The target is a putative quinol monooxygenase from Sphingomonadaceae.

Target sequence: MTNTLFGFAKIVPKSEHFTDAQDAILAIVEETRAEPGCIEFTVLADADQGHLFLFEEWQDEAALKEHHAKPYTKAVMDNYDNWLAEPLRFETMTKLM

Starting minibinder sequence: SLRESALLDAMWAGVMEAIKGYPPGDASTIKRAVVSMGREGAESDDPEAVAEKYLDEIRSKVKVSDEILERIRELVAEYVRKVRQ

Co-folded model of the target and the binder:
Amino acid sequence: MTNTLFGFAKIVPKSEHFTDAQDAILAIVEETRAEPGCIEFTVLADADQGHLFLFEEWQDEAALKEHHAKPYTKAVMDNYDNWLAEPLRFETMTKLM
Amino acid sequence: SLRESALLDAMWAGVMEAIKGYPPGDASTIKRAVVSMGREGAESDDPEAVAEKYLDEIRSKVKVSDEILERIRELVAEYVRKVRQ
């Protein structure tokens, strides 16, 4: 039985920084998808609301922890204090069905 | 352990190379099956039967060549063999 870890992020940039946040996240997609244990990494946008969402699946918590430690991930997240209108919301969860 | 982590990383490097160019959804489906193959295989008295189960699952869900499926089988089997040592 597989017990993968799902991650969901809601990212709400200030309106003047929406494109900055979107472009920075999109720039790391290919590298992220190539990480050991990255099963899925999907970027979603609600452009009308100015929101970005990440839907992620990782082999386990260790894989997710390693992702957060990557220099390219840290570089994106280091900008969030300047770019976001509200704190990053990130939650891990398990698949029910 | 550092050894198990190295073995897992080697397996993933091979899997990612084998499925390079696949659509993201198909790649995710294959990777999910690989996780199950490795985990269940490492705990099974019959790792070959476990592998067949998940390779059949991949075949039923993804358009994938027998060559790629065989490569995945080899990569996961090597991981299972070494992690059990």

All structures and outcomes here are computed rather than measured, with the effect of each mutation inferred from a prediction of the interface.

## Position 31

What happens when K31Y puts a tyrosine in the binder's second helix?

Predicted affinity falls sharply, and the starting sequence remains the working design. Binder K31 lies against target I39 and hydrogen-bonds to the backbone of target R33 and C38. The candidate cannot be placed reliably on the target, perhaps because a rigid, neutral ring cannot replace a flexible amine that reaches several backbone carbonyls.

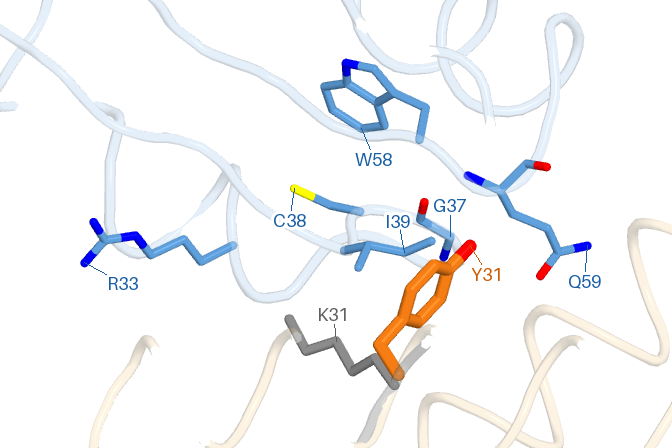
K31Y is overlaid on the earlier pose near target R33, C38 and I39, with the old side chain gray, the new one orange and target residues blue. Dashes in these pictures mark polar contacts in a single prediction; a bond that most other predictions lack is treated as absent in the text.

## Positions 8, 22 and 24

How does the binder fare with L8M/Y22L/P24Y?

This candidate is expected to enhance affinity and becomes the working design. In helix 2, binder Y24 keeps proline's contact with target R33, while also reaching target E40 and hydrogen-bonding to the backbone of target F41. Binder M8, in helix 1, meets target Q59 as leucine did, and loop position 22 has no lasting contact either way. Binder V35 loses touch with target T2. The tyrosine's reach is a plausible explanation, but the mutations are not tested separately.

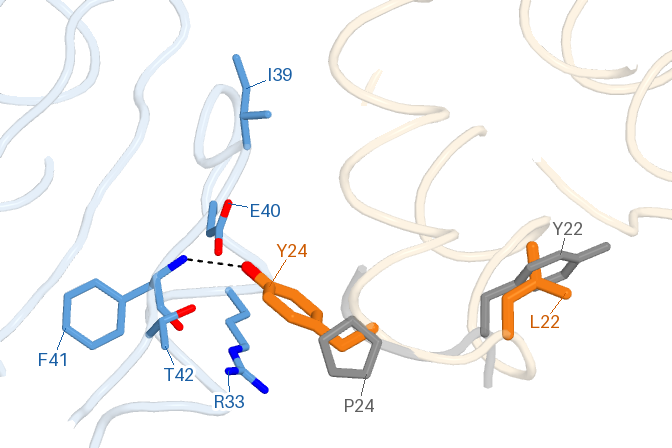
P24Y and Y22L are shown with target R33, E40 and F41.

## Position 12

What does W12L do in the binder's first helix?

Affinity is expected to rise, so the mutation is carried forward. Leucine gives up tryptophan's hydrogen bond to target Q59 but rests against both P36 and Q59. Nearby, binder S5 gains hydrogen bonds to target Q59 and D60, and binder A13 meets target P36. The smaller side chain may let helix 1 settle closer, outweighing some contacts that helix 2 loses with target R33, I39 and E40.

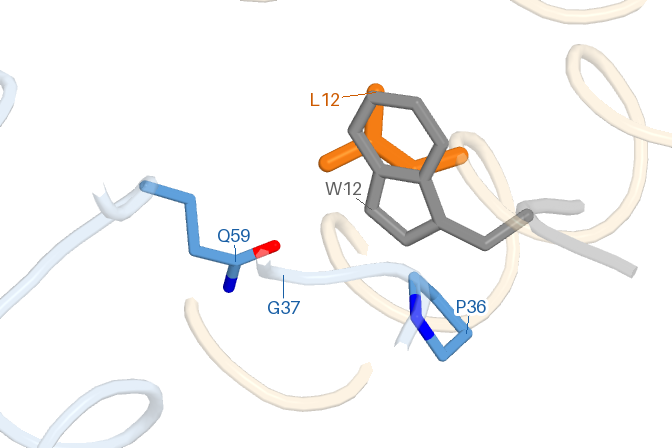
W12L is shown beside target P36, G37 and Q59.

## Position 16

What follows from M16W, one turn farther along helix 1?

It is expected to enhance affinity and joins the working design. Methionine touches target A34 and P36, whereas tryptophan lies against target R33 and A34. Its broad ring probably covers this helical patch better, including the nonpolar stem of the arginine. Elsewhere, binder V35 regains contact with target I39, and binder R39 loses its salt bridge to target D60.

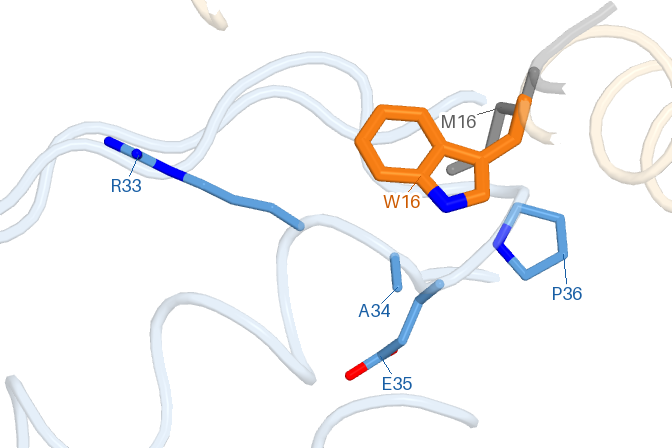
M16W appears alongside target R33, A34, E35 and P36.

## Positions 12, 13 and 31

What is the effect of L12K/A13L/K31R?

A large reduction in affinity is expected, and the candidate is dropped. In the working design, binder L12 and A13 flank target P36, while binder K31 bonds to the backbone of target E35, P36 and C38. No dependable arrangement emerges for the candidate. Added charge or bulk beside the proline could be responsible, as could a poor fit of arginine's wider tip in the target loop.

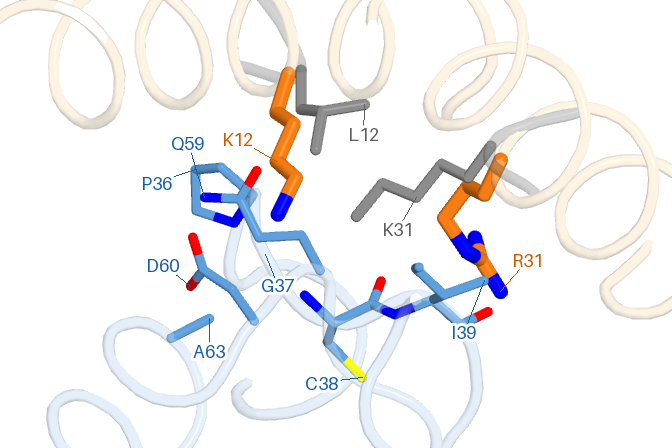
K31R and L12K are overlaid on the earlier pose near target P36, C38, I39 and Q59.

## Position 39

Does R39N, in binder helix 2, change the prediction?

Expected affinity is essentially unchanged, and the working design keeps R39. The arginine hydrogen-bonds to the backbone of target Q59, while asparagine bonds to the backbone of target T2 instead. One polar contact seems to compensate for the other, suggesting that a positive charge is not essential here.

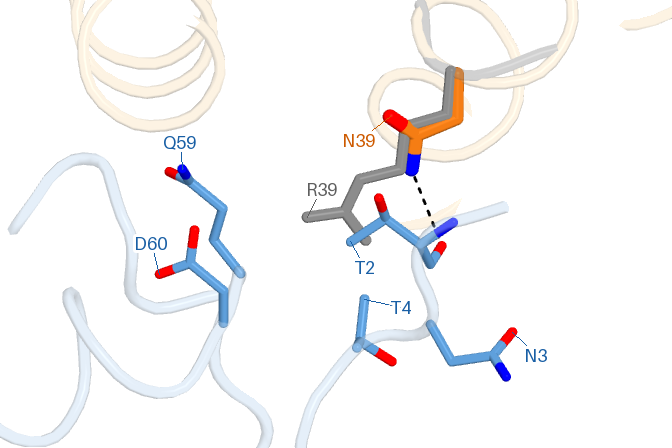
R39N is shown with target T2, N3, Q59 and D60.

## Position 35

How does V35H play out on the same helix?

It is expected to reduce affinity, so valine stays. Binder V35 touches target I39. Histidine keeps that contact, adds target T4 and Q59, and hydrogen-bonds to the Q59 backbone. However, binder K31 loses contact with target I39, and binder R39 loses its own bond to that backbone. The larger ring appears to gain its contacts at its neighbors' expense.

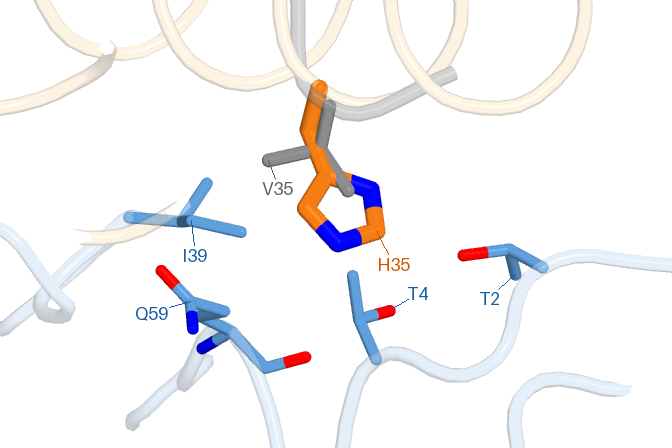
V35H appears among target T2, T4, I39 and Q59.

## Positions 12, 24 and 42

What comes of L12W/Y24P/A42V, which restores two starting residues?

Predicted affinity drops, and none of the mutations is kept. Binder W12 recovers its hydrogen bond to target Q59, but binder S5 loses bonds to target Q59 and D60, and binder A13 leaves target P36. Proline at binder position 24 cannot supply the bond to target F41. Position 42, in helix 2, makes no stable contact with either side chain. The helix 1 losses mirror the gains from W12L, though this candidate cannot apportion the cost.

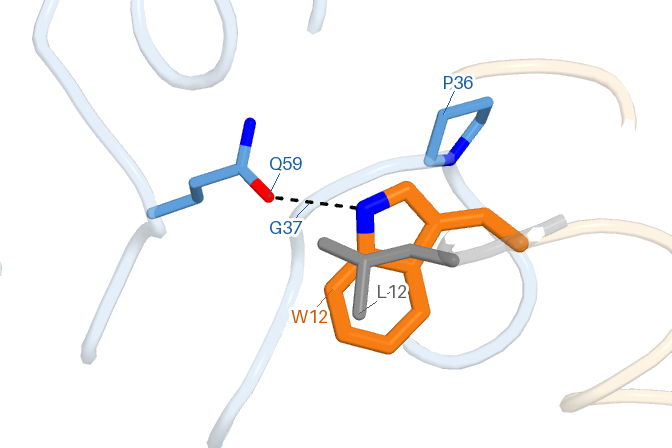
L12W is shown beside target P36, G37 and Q59.

## Position 32

What if R32F places an aromatic ring in helix 2?

The mutation is expected to reduce affinity greatly and is not adopted. Binder R32 lies along target I39 and E57 and forms salt bridges with target E40 and E57. With phenylalanine, the binder's placement becomes uncertain. The ring could in principle cover the isoleucine, but it offers no charge to the glutamates, which likely explains the loss.

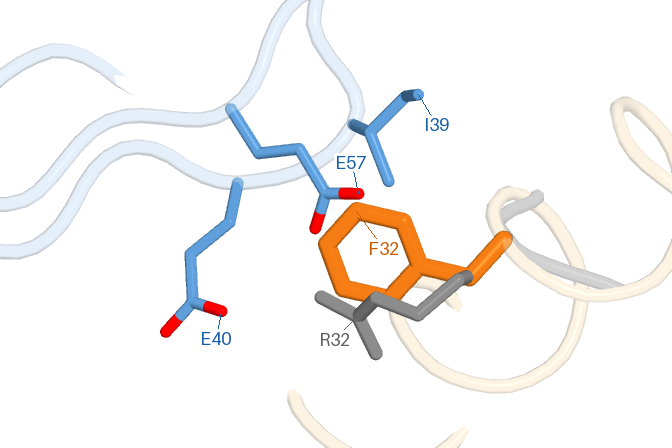
R32F is superimposed on the earlier pose with target I39, E40 and E57.

## Position 31 again

How does the binder respond when K31A shortens this side chain?

Expected affinity is far lower, so K31 is retained. Alanine has neither the amine that bonds to the backbone of target E35, P36 and C38 nor the long stem that lies against target I39, and the prediction finds no convincing complex. Since both tyrosine and alanine fare badly, lysine's particular combination of reach and hydrogen bonding seems to matter.

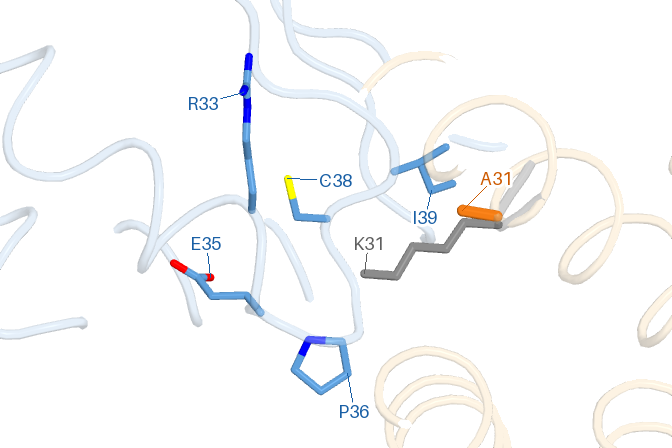
K31A is laid onto the earlier pose beside target E35, P36, C38 and I39.

## Position 9

What does D9S do in helix 1?

This mutation is expected to enhance affinity, and it enters the working design. Aspartate rests against target P36, whereas serine only grazes target P36 and Q59, so the contacts do not explain the gain. One possibility is that removing a negative charge helps near a target surface that carries E35 and D60.

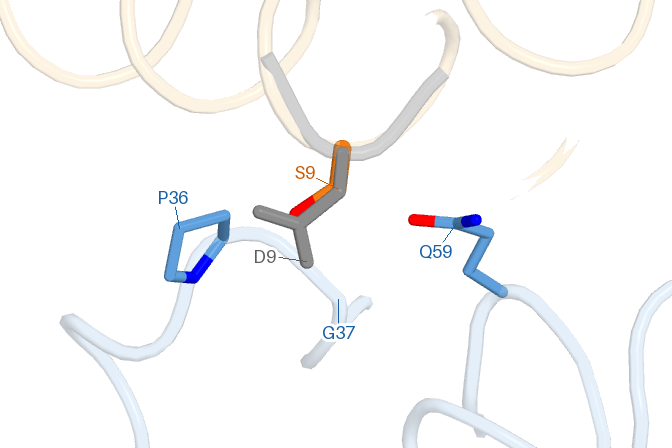
D9S is shown near target P36, G37 and Q59.

## Positions 6, 24 and 78

Where does A6E/Y24T/E78D leave the binder?

It lowers predicted affinity, and the working design stands. Binder T24 still touches target R33 but lacks tyrosine's bond to the backbone of target F41, and binder W16 loses its contact with target R33. Binder positions 6 and 78, in helices 1 and 4, have no persistent target contact before or after. That points toward Y24T without isolating it.

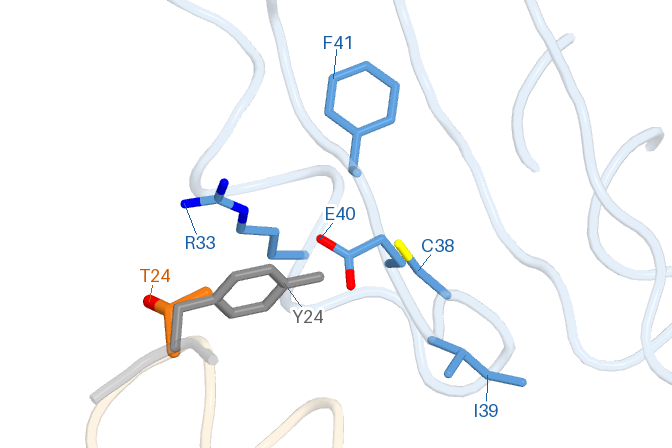
Y24T appears with target R33, E40 and F41.

## Positions 8, 32 and 43

What happens with M8R/R32D/E43L?

Affinity is expected to fall steeply, and the candidate is set aside. Its binding geometry is too uncertain to read. Beforehand, binder M8 touches target Q59, binder E43 only brushes target M1, and binder R32 pairs with target E40 and E57 despite the nearby positive charge of target K95. Aspartate would face those glutamates with a like charge, a likely penalty, although the other mutations may contribute.

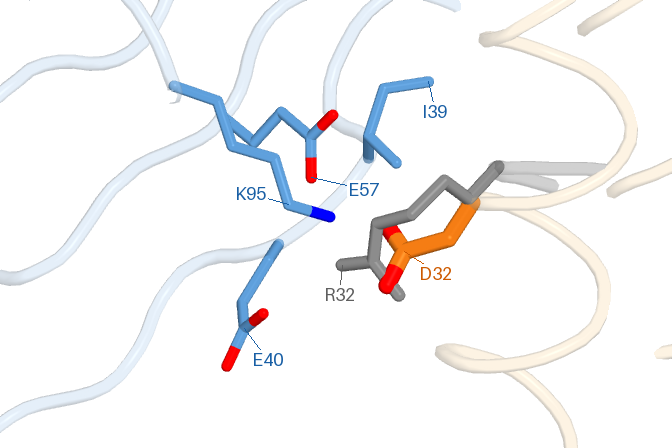
R32D is overlaid on the earlier pose among target I39, E40, E57 and K95.

## Position 8

What difference does M8S make in helix 1?

Predicted affinity stays about level, and M8 remains in the working design. Methionine leans against target Q59, while serine hydrogen-bonds to it. Binder S5 meanwhile loses a hydrogen bond to that same glutamine, so the new bond may simply replace an existing one.

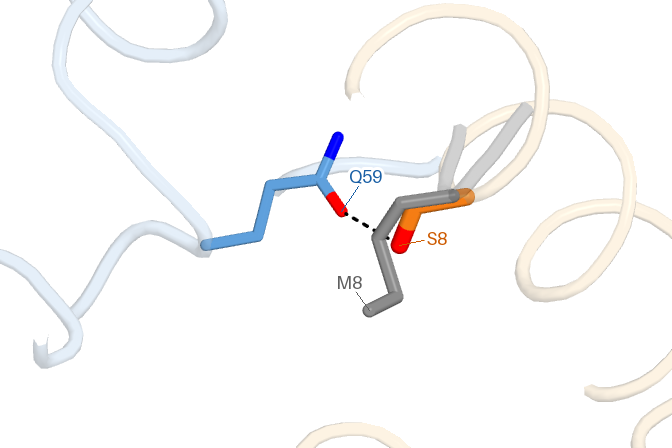
M8S is shown next to target Q59.

## Positions 12, 24 and 32

How does L12N/Y24Q/R32I compare with the working design?

The combination is expected to reduce affinity severely and is not carried forward. It alters binder L12, which covers target P36 and Q59, binder Y24, which reaches target R33 and F41, and binder R32, which pairs with target E40 and E57. No trustworthy complex is available to show new contacts. Loss of the salt bridges would fit the other candidates that replace R32, but all three mutations could matter.

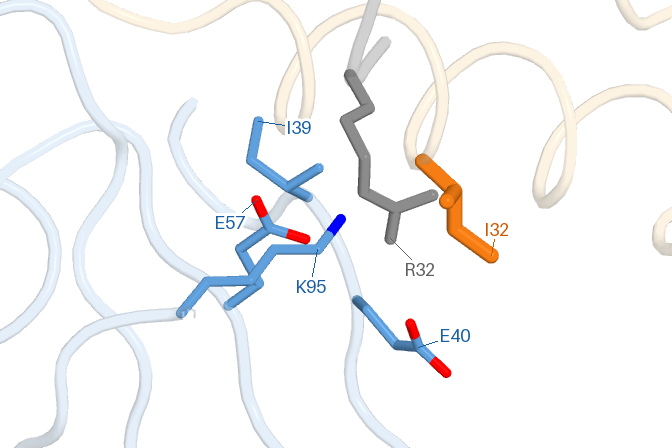
R32I is superimposed on the earlier pose near target I39, E40, E57 and K95.

## Position 24

What does Y24S do on its own?

A reduction in affinity is expected, so tyrosine is kept. Serine touches target R33 and even hydrogen-bonds to it, but the bond to the backbone of target F41 disappears, as does the contact between binder W16 and target R33. The same losses accompany threonine, suggesting that a hydroxyl alone is insufficient without the ring that extends its reach.

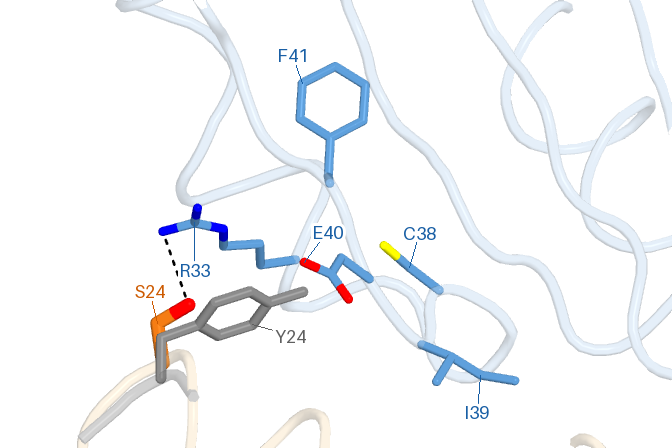
Y24S is shown with target R33, E40 and F41.

## The resulting design

Which design comes out best?

The last working design carries L8M/D9S/W12L/M16W/Y22L/P24Y. Its interface is predicted with confidence, and its expected affinity is far higher than that of the starting binder.

Final sequence: SLRESALMSAMLAGVWEAIKGLPYGDASTIKRAVVSMGREGAESDDPEAVAEKYLDEIRSKVKVSDEILERIRELVAEYVRKVRQ

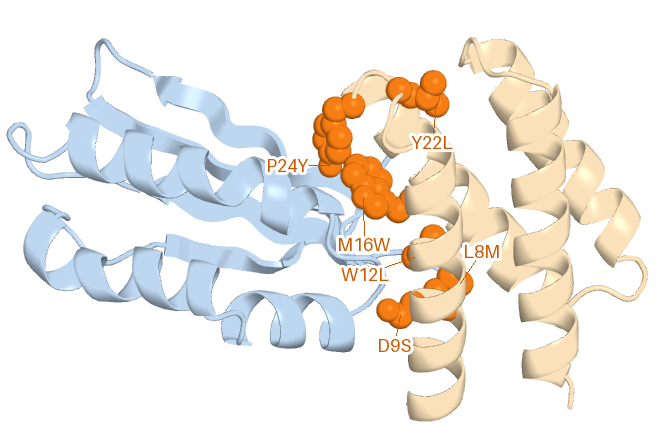
The whole final complex is shown with the target pale blue, the binder pale orange and the side chains that differ from the start as orange spheres.

What does this target want from a binder?

Above all, the predictions favor two positive residues on binder helix 2: K31, whose amine bonds to the backbone of the target loop from E35 to C38, and R32, which pairs with target E40 and E57. On the same helix, they favor tyrosine at position 24, long enough to span target R33 and the F41 backbone, and compact valine over histidine at position 35. Binder S28 bonds to the backbone of target I39, though no candidate tests it.

On binder helix 1, the predictions favor leucine over tryptophan at position 12, against target P36 and Q59, a broad aromatic ring at position 16, against target R33 and A34, and serine over aspartate at position 9. Binder positions 8 and 39 are more forgiving, accepting serine and asparagine respectively.

The predictions argue against replacing binder K31 or R32, shortening Y24, or adding bulk at positions 12 and 35, where a larger side chain can gain contacts of its own while its neighbors lose theirs.